Mutating an antibody Fv against a DUF3515 protein

A glycine, with no side chain to shield its backbone, sits in the C-terminal loop of the target, a DUF3515 domain-containing protein from Streptosporangiales. That loop formed part of the site studied here, along with a stretch of loop and strand from the middle of the chain.

Target sequence: MQVPVPSPDAATQRLCQGLRLPEKVHGQKRRDTSPDSPLTAAWGSPAIALRCGVPRPAVLRPTSELVTINGIDWFGQPADRPVTFTAVGRQAYVEVTVPPKYNPAGDVLIELGPSIKATIPAKPEGQI

Starting antibody Fv: VH: QVQLQESGPGLVKPSETLSLTCTVSGFSISYGLSHWVRQAPGKGLEWLGVISGEGETIYNTPFTSRLTISVDTSKNQFSLKLSSVTAADTAVYYCARSHNSVFTHWGQGTLVTVSS VL: EIVLTQSPDFQSVTPKEKVTITCRASQSTFEVVHWYQQKPDQSPKLLIKHNSELLSGIPSRFSGSGSGTDFTLTINSLEAEDAATYYCQQKYRNIFTFGQGTKLEIK

A model of the two together, with the target as the first chain:
Amino acid sequence: MQVPVPSPDAATQRLCQGLRLPEKVHGQKRRDTSPDSPLTAAWGSPAIALRCGVPRPAVLRPTSELVTINGIDWFGQPADRPVTFTAVGRQAYVEVTVPPKYNPAGDVLIELGPSIKATIPAKPEGQI
Amino acid sequence: QVQLQESGPGLVKPSETLSLTCTVSGFSISYGLSHWVRQAPGKGLEWLGVISGEGETIYNTPFTSRLTISVDTSKNQFSLKLSSVTAADTAVYYCARSHNSVFTHWGQGTLVTVSS
Amino acid sequence: EIVLTQSPDFQSVTPKEKVTITCRASQSTFEVVHWYQQKPDQSPKLLIKHNSELLSGIPSRFSGSGSGTDFTLTINSLEAEDAATYYCQQKYRNIFTFGQGTKLEIK
Repeated sequence: MQVPVPSPDAATQRLCQGLRLPEKVHGQKRRDTSPDSPLTAAWGSPAIALRCGVPRPAVLRPTSELVTINGIDWFGQPADRPVTFTAVGRQAYVEVTVPPKYNPAGDVLIELGPSIKATIPAKPEGQI
Repeated sequence: QVQLQESGPGLVKPSETLSLTCTVSGFSISYGLSHWVRQAPGKGLEWLGVISGEGETIYNTPFTSRLTISVDTSKNQFSLKLSSVTAADTAVYYCARSHNSVFTHWGQGTLVTVSS
Repeated sequence: EIVLTQSPDFQSVTPKEKVTITCRASQSTFEVVHWYQQKPDQSPKLLIKHNSELLSGIPSRFSGSGSGTDFTLTINSLEAEDAATYYCQQKYRNIFTFGQGTKLEIK
């Protein structure tokens, strides 16, 4: 599965390398990504893809609508294909792309939240 | 330590504009979200609206035509104006801050009475 | 628009008893709820965030649970100081909503 590898700073890369991602998401088995990277993951076909250490979304604003699932604030970009969700308010941005096959996307995001919460610290209060 | 304090007139005449200011200390309002919430005597909490440090606002639907929230980051203050008030707008008004969808800090509240 | 409906509206309770307060959302949004305590003439105080995360300094007799549309706040052994009004709250599509409140009084 082709998944572009983010280029974060060293501190963000260390946080992202600590992620322990589940072997299955929404019943889909983990699969290899190309390039091979600890910053990326994929599950199933069509793939649910994860990229840890992406840049802050350019369209994210302080008042952007967020969906809170398992204590993680997700910023959705529903015009993206597949639809993209970014975990925000934490010291690294984690991007998840969810093909329409797996709708509602919340079922996917709920399974990924615990790993992010355990590994990537929140930003100071009020920052996203 | 974050503290919020409401200030403004406690009595407003019907049809006039209710105006309040919240002064924040211990935290810069340039970050996070600042809210107004009210509570009519003996009633529940009612969210009015929110403003960001950059001045973006979202108002609860019933108030979109009457409510203006503004921010002054240089004074670390934000404010409420509610126009065309009636007796139904009599309430304790709270300013509050949110983080991650939860209200983490509240002011002490100020009673505003709408009466002739 | 989400409506949060609490049950009961009011309960007179004996100390040491277990008290359960429910909060039902009008639709499932995958959003969590938060719980606040308000004593007479005081500002609301956050007790539990994100369904079940107890705030520092809140007694362990308080707990929260739930998912989907049904959420609960439990006081496992009621103390006299717990007489207050309790509110659930959720954010959905940038609108913040409170339940109507549950008032607990001591018998």

The antibody's heavy and light chain residues carry the prefixes H: and L:, and target residues have no prefix. Numbering is sequential along each chain. All structures and effects on binding were computed from modelled complexes, and none was measured. Each variant was made from the best design so far, called the reference, and compared with it.

Variant 1. H:Ser52Thr and H:Glu54Asp added a methyl group and shortened an acidic side chain in CDR-H2. The starting design could not be placed reliably on the target, so its contacts were unknown. In predicted binding, the advantage went to the reference. The variant had no dependable pose either, which left the loss unexplained.

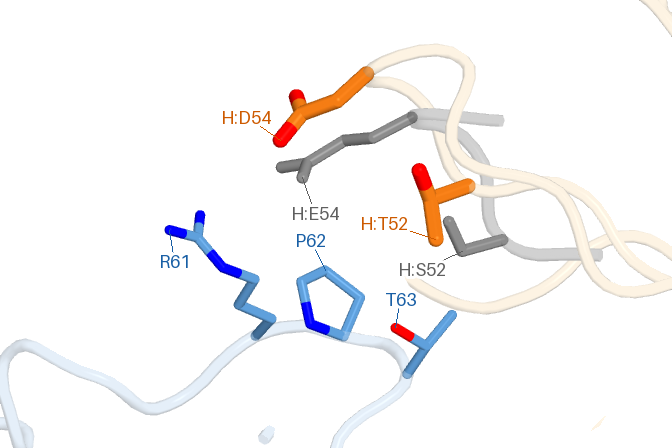
H:Ser52Thr and H:Glu54Asp near Arg61, Pro62 and Thr63, with old side chains in gray, new ones in orange and target residues in blue. Each close-up shows one of several predicted models, with close polar atoms joined by dashes; the text follows the consensus of the predictions, so the two can differ.

Variant 2. H:Gly32Glu in CDR-H1 was paired with H:Ser101Thr in CDR-H3, again at positions with no known contacts. In terms of modelled binding, the pair made the antibody inferior to the reference. Its placement remained uncertain, and neither mutation could be singled out.

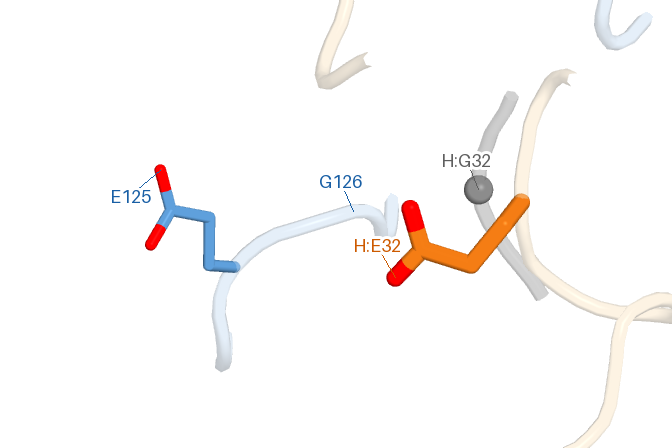
H:Gly32Glu with target residues Glu125 and Gly126.

Variant 3. L:Arg93Lys exchanged one positive side chain for another in CDR-L3, where the arginine's partners were undefined. Computed binding strength seemed about level with the reference, which was retained. The lysine only grazed Glu65, and keeping the charge may have made the exchange harmless.

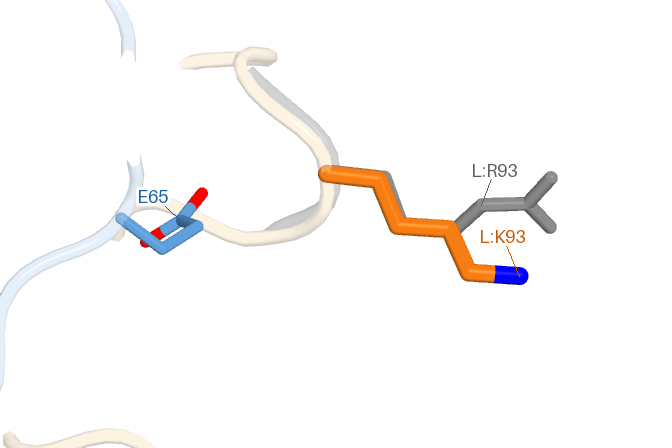
L:Arg93Lys beside Glu65, with the old binder laid onto the new pose.

Variant 4. H:Ser98Gly removed a small polar side chain, of unknown contacts, near the start of CDR-H3. The mutation was predicted to favor complex formation strongly, and this variant became the reference. The antibody now had a well-defined pose, although the glycine made no lasting contact with the target. The effect was probably indirect: glycine frees space and allows backbone angles that serine resists, which may have let the loop settle.

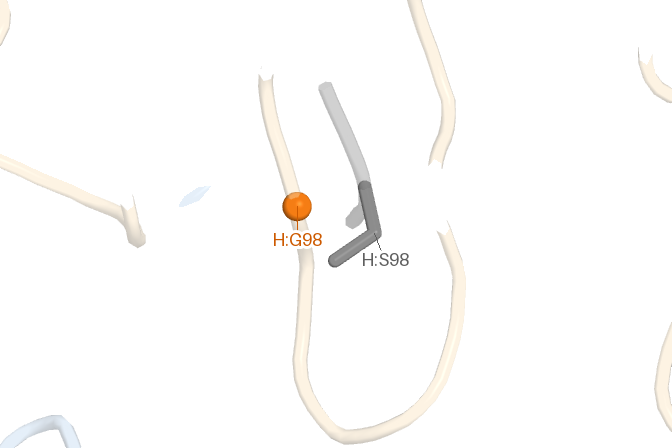
H:Ser98Gly, with no target residue near enough to be drawn.

Variant 5. H:Leu33Pro replaced a CDR-H1 leucine that rested against Pro62. Given this mutation, binding was expected to be greatly diminished. The complex no longer had a reliable arrangement. Proline restricts the backbone and lacks an amide hydrogen, so it may have distorted the loop.

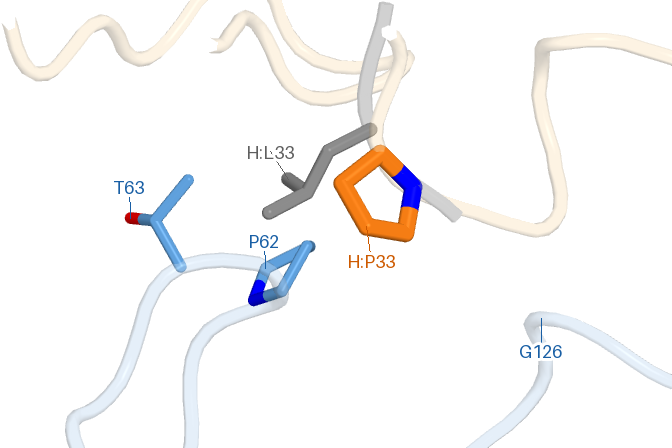
H:Leu33Pro with target residues Pro62, Thr63 and Gly126.

Variant 6. H:Leu33Ile put an isomer in place of the same leucine next to Pro62. The predicted comparison was roughly a tie, and leucine stayed. Isoleucine also lay against Pro62, suggesting that either branching pattern could supply this hydrophobic contact.

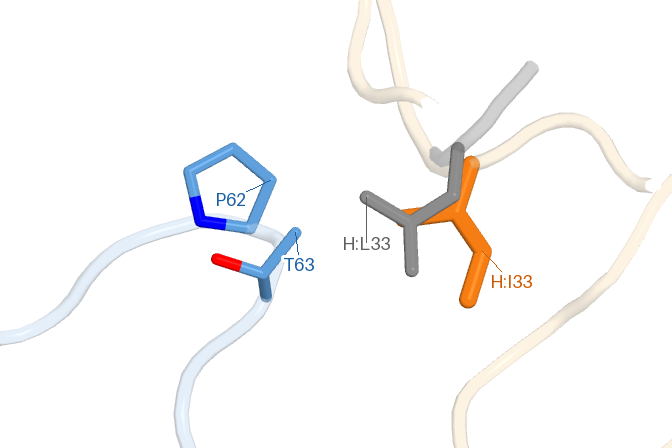
H:Leu33Ile with target residues Pro62 and Thr63.

Variant 7. H:Asn100Val and H:Thr104Tyr both altered CDR-H3. The asparagine had touched Leu66 and hydrogen-bonded to Thr68, while the threonine had scarcely reached Glu125. For binding the target, the pair was predicted to make the antibody far superior to the reference, and both mutations were carried forward. Valine sat against Leu66 and Asp73, and tyrosine against Glu125. Elsewhere, H:His105 gained a hydrogen bond to Glu125, L:Phe30 met Pro104 and L:Glu31 met Val67. Better packing plausibly outweighed the lost hydrogen bond, though the credit could not be divided between the mutations.

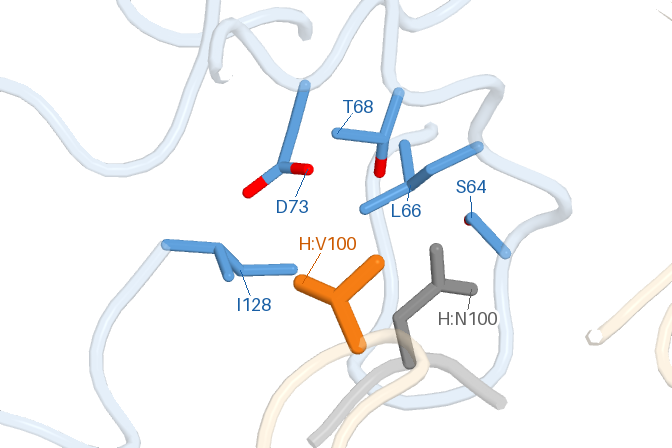
H:Asn100Val among Ser64, Leu66, Thr68, Asp73 and Ile128.

Variant 8. H:Glu54Asp was combined with H:His99Tyr in CDR-H3. The glutamate had formed a salt bridge with Arg61 and touched Pro62, and the histidine had lain against Gly126, hydrogen-bonded to its backbone. Predicted binding strength was much lower than for the reference. Aspartate kept the salt bridge but lost Pro62, and tyrosine touched Gly126 without the hydrogen bond. The contact of H:Ile58 with Thr63 and the bond from H:His105 to Glu125 also disappeared. Either mutation could have been responsible.

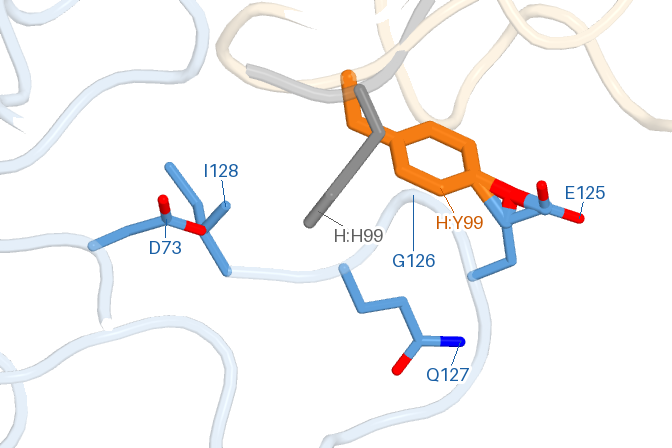
H:His99Tyr with Asp73 and the target segment from Glu125 to Ile128.

Variant 9. H:Gly32Glu alone changed a glycine whose backbone was hydrogen-bonded to that of Gly126. In the model, it strongly disfavored complex formation. Glutamate pressed against Gly126 without that bond, while H:Tyr31 lost Gln127 and H:His105 lost its bond to Glu125. A side chain here probably kept the two backbones apart, and a negative charge near Glu125 may have added to the cost.

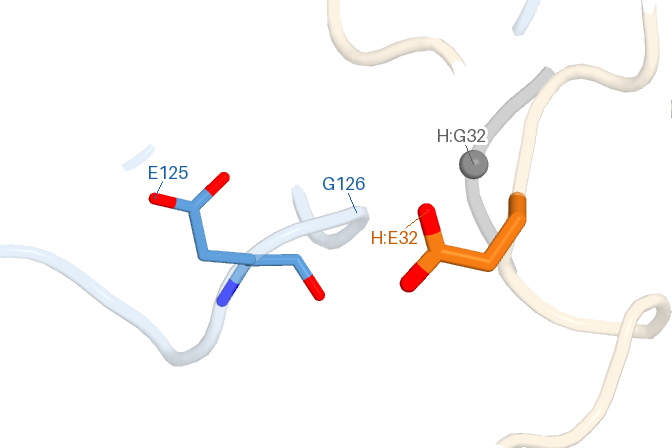
H:Gly32Glu beside Glu125 and Gly126.

Variant 10. H:His99Tyr, by itself, replaced the histidine that bonded to the Gly126 backbone. With this mutation, the model expected sharply diminished binding. Tyrosine stayed in contact with Gly126 but made no hydrogen bond, presumably because its longer side chain could not put a polar group where the imidazole had. This change was enough to account for a large loss in variant 8, leaving the effect of H:Glu54Asp unresolved.

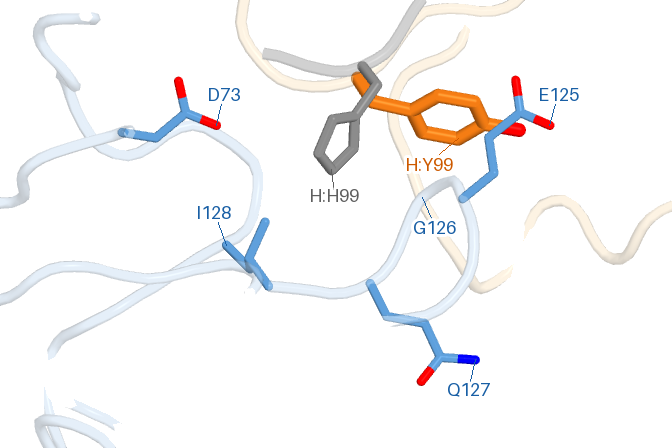
H:His99Tyr near Asp73, Glu125, Gly126, Gln127 and Ile128.

Variant 11. H:Glu54Ile and H:Val100Ala changed the glutamate that engaged Arg61 and Pro62 and the valine that met Leu66 and Asp73. The predicted advantage lay with the reference by a wide margin. Isoleucine kept Pro62 but could not form the salt bridge, and alanine hardly reached Leu66 or Asp73. Lost charge pairing, looser packing or both could have explained the result.

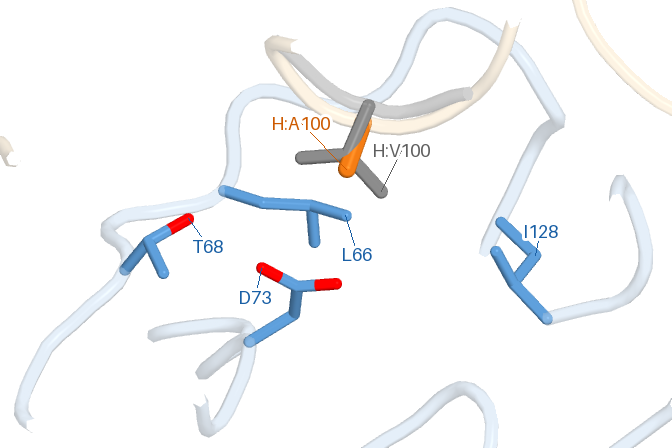
H:Val100Ala among Leu66, Thr68, Asp73 and Ile128.

Variant 12. L:Phe30Val replaced a CDR-L1 ring that nestled against Ile69, Pro104, Gly106 and Asp107. In computed binding, it made the antibody far inferior to the reference. Valine found no steady partner, and contacts from H:Glu56 to Arg61, L:Glu31 to Val67 and L:Val32 to Thr68 were lost, although L:Asn94 gained a backbone hydrogen bond to Glu65. The ring seemed to anchor the light chain on a patch that valine was too short to reach.

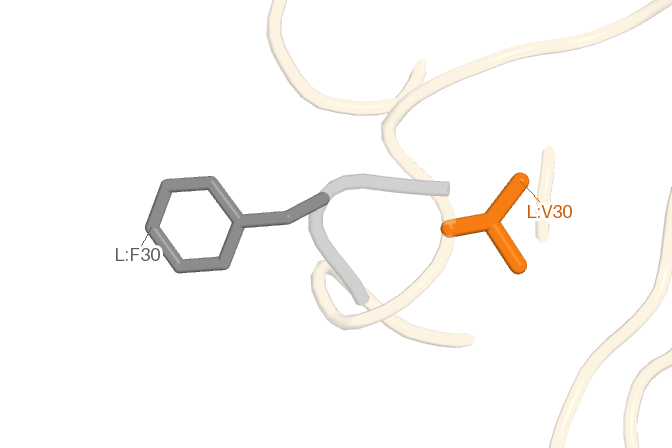
L:Phe30Val with the old binder laid onto the new pose and no target residue close enough to draw.

Variant 13. H:Tyr31Lys in CDR-H1 accompanied L:Phe30Val. The tyrosine had leaned on Gly126 and Gln127, and the phenylalanine on the patch around Pro104. Modelled binding strength was far below that of the reference. Neither new residue held a target contact. L:Asn94 again gained its bond, but H:Glu56 lost its packing against Arg61, L:Glu31 lost Val67, and L:Lys91 lost a hydrogen bond to the Leu66 backbone. Since L:Phe30Val was very costly alone, little could be inferred about the lysine.

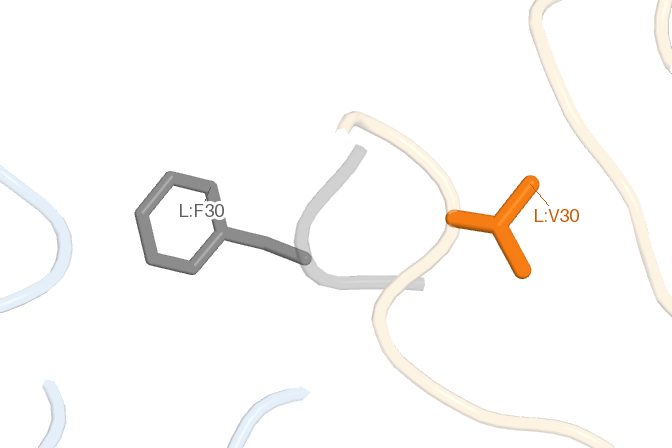
L:Phe30Val, the old binder superposed on the new pose, with no target residue within drawing range.

Variant 14. H:Tyr104Trp enlarged the aromatic residue lying against Glu125. It was predicted to disfavor complex formation. Tryptophan still lay against Glu125, so the contacts did not explain the loss.

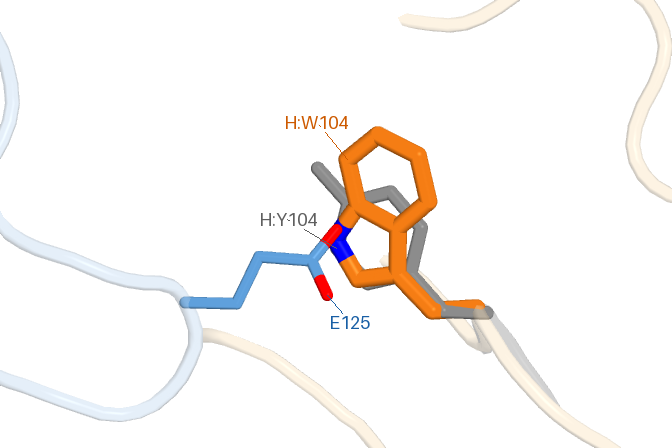
H:Tyr104Trp beside Glu125.

Variant 15. H:Val100Trp placed a large ring where valine met Leu66 and Asp73. Given this change, expected binding was greatly diminished. Tryptophan kept Leu66 and reached Pro62 and Ile128, but gave up Asp73. It was probably too bulky to sit where valine had, and reaching new neighbors did not compensate.

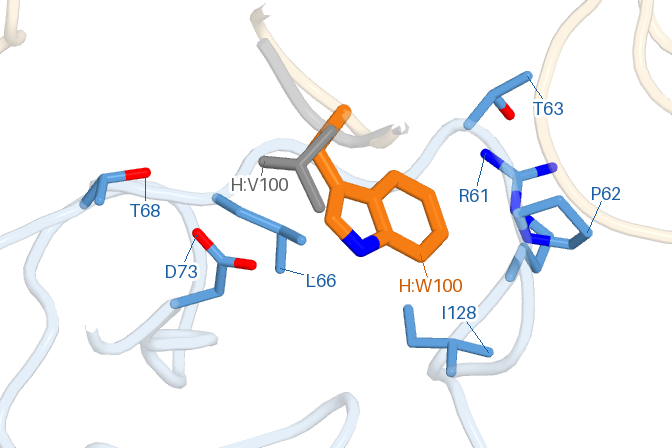
H:Val100Trp with surrounding target residues including Pro62, Leu66, Asp73 and Ile128.

Variant 16. H:Tyr31Leu substituted a smaller aliphatic side chain for the ring on Gly126 and Gln127. In predicted binding, the advantage went to the variant by a wide margin, and it became the reference. Leucine only brushed those two residues and H:Glu54 lost Pro62, but L:Val32 gained contacts with Ile69 and Asn70. The local contacts did not explain the gain, though removing the ring may have let the light chain seat more closely.

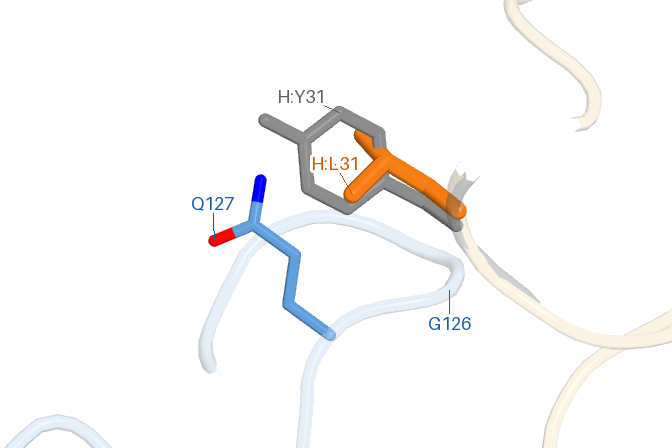
H:Tyr31Leu beside Gly126 and Gln127.

The best design overall was variant 16, which carried H:Tyr31Leu, H:Ser98Gly, H:Asn100Val and H:Thr104Tyr. It had a confidently modelled interface and was predicted to bind far better than the start.

Final sequence: VH: QVQLQESGPGLVKPSETLSLTCTVSGFSISLGLSHWVRQAPGKGLEWLGVISGEGETIYNTPFTSRLTISVDTSKNQFSLKLSSVTAADTAVYYCARGHVSVFYHWGQGTLVTVSS VL: EIVLTQSPDFQSVTPKEKVTITCRASQSTFEVVHWYQQKPDQSPKLLIKHNSELLSGIPSRFSGSGSGTDFTLTINSLEAEDAATYYCQQKYRNIFTFGQGTKLEIK

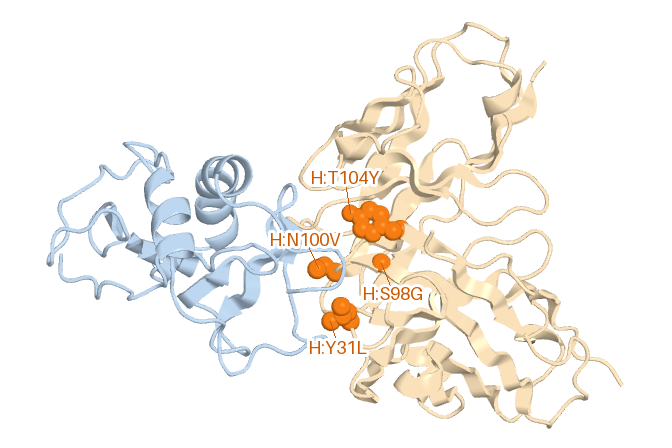
The whole final complex, with the target in pale blue, the binder in pale orange and side chains that differ from the start as orange spheres.

At the target's C-terminal loop, the predictions favored hydrogen bonds to the Gly126 backbone from H:Gly32 and H:His99. Beside them, H:Tyr104 and H:His105 engaged Glu125, while a compact hydrophobic residue, H:Val100, suited the surface at Leu66 and Asp73. Two large gains came from residues with little or no target contact: glycine at H:98 and leucine at H:31.

Along the middle of the target chain, the favored design paired acidic H:Glu54 and H:Glu56 with Arg61, and either leucine or isoleucine at H:33 served against Pro62. In the light chain, the ring of L:Phe30 covered the patch around Ile69 and Pro104. L:Glu31, L:Val32, L:Lys91 and L:Asn94 hydrogen-bonded to the target backbone, and L:Glu53 formed a salt bridge with Lys117, though these positions were not varied.

The predictions argued against glutamate at H:32, proline at H:33, tyrosine at H:99, tryptophan at H:100 or H:104, and shrinking L:30 to valine. Overall, they favored preserved hydrogen bonds to the target backbone and side chains sized to their sites.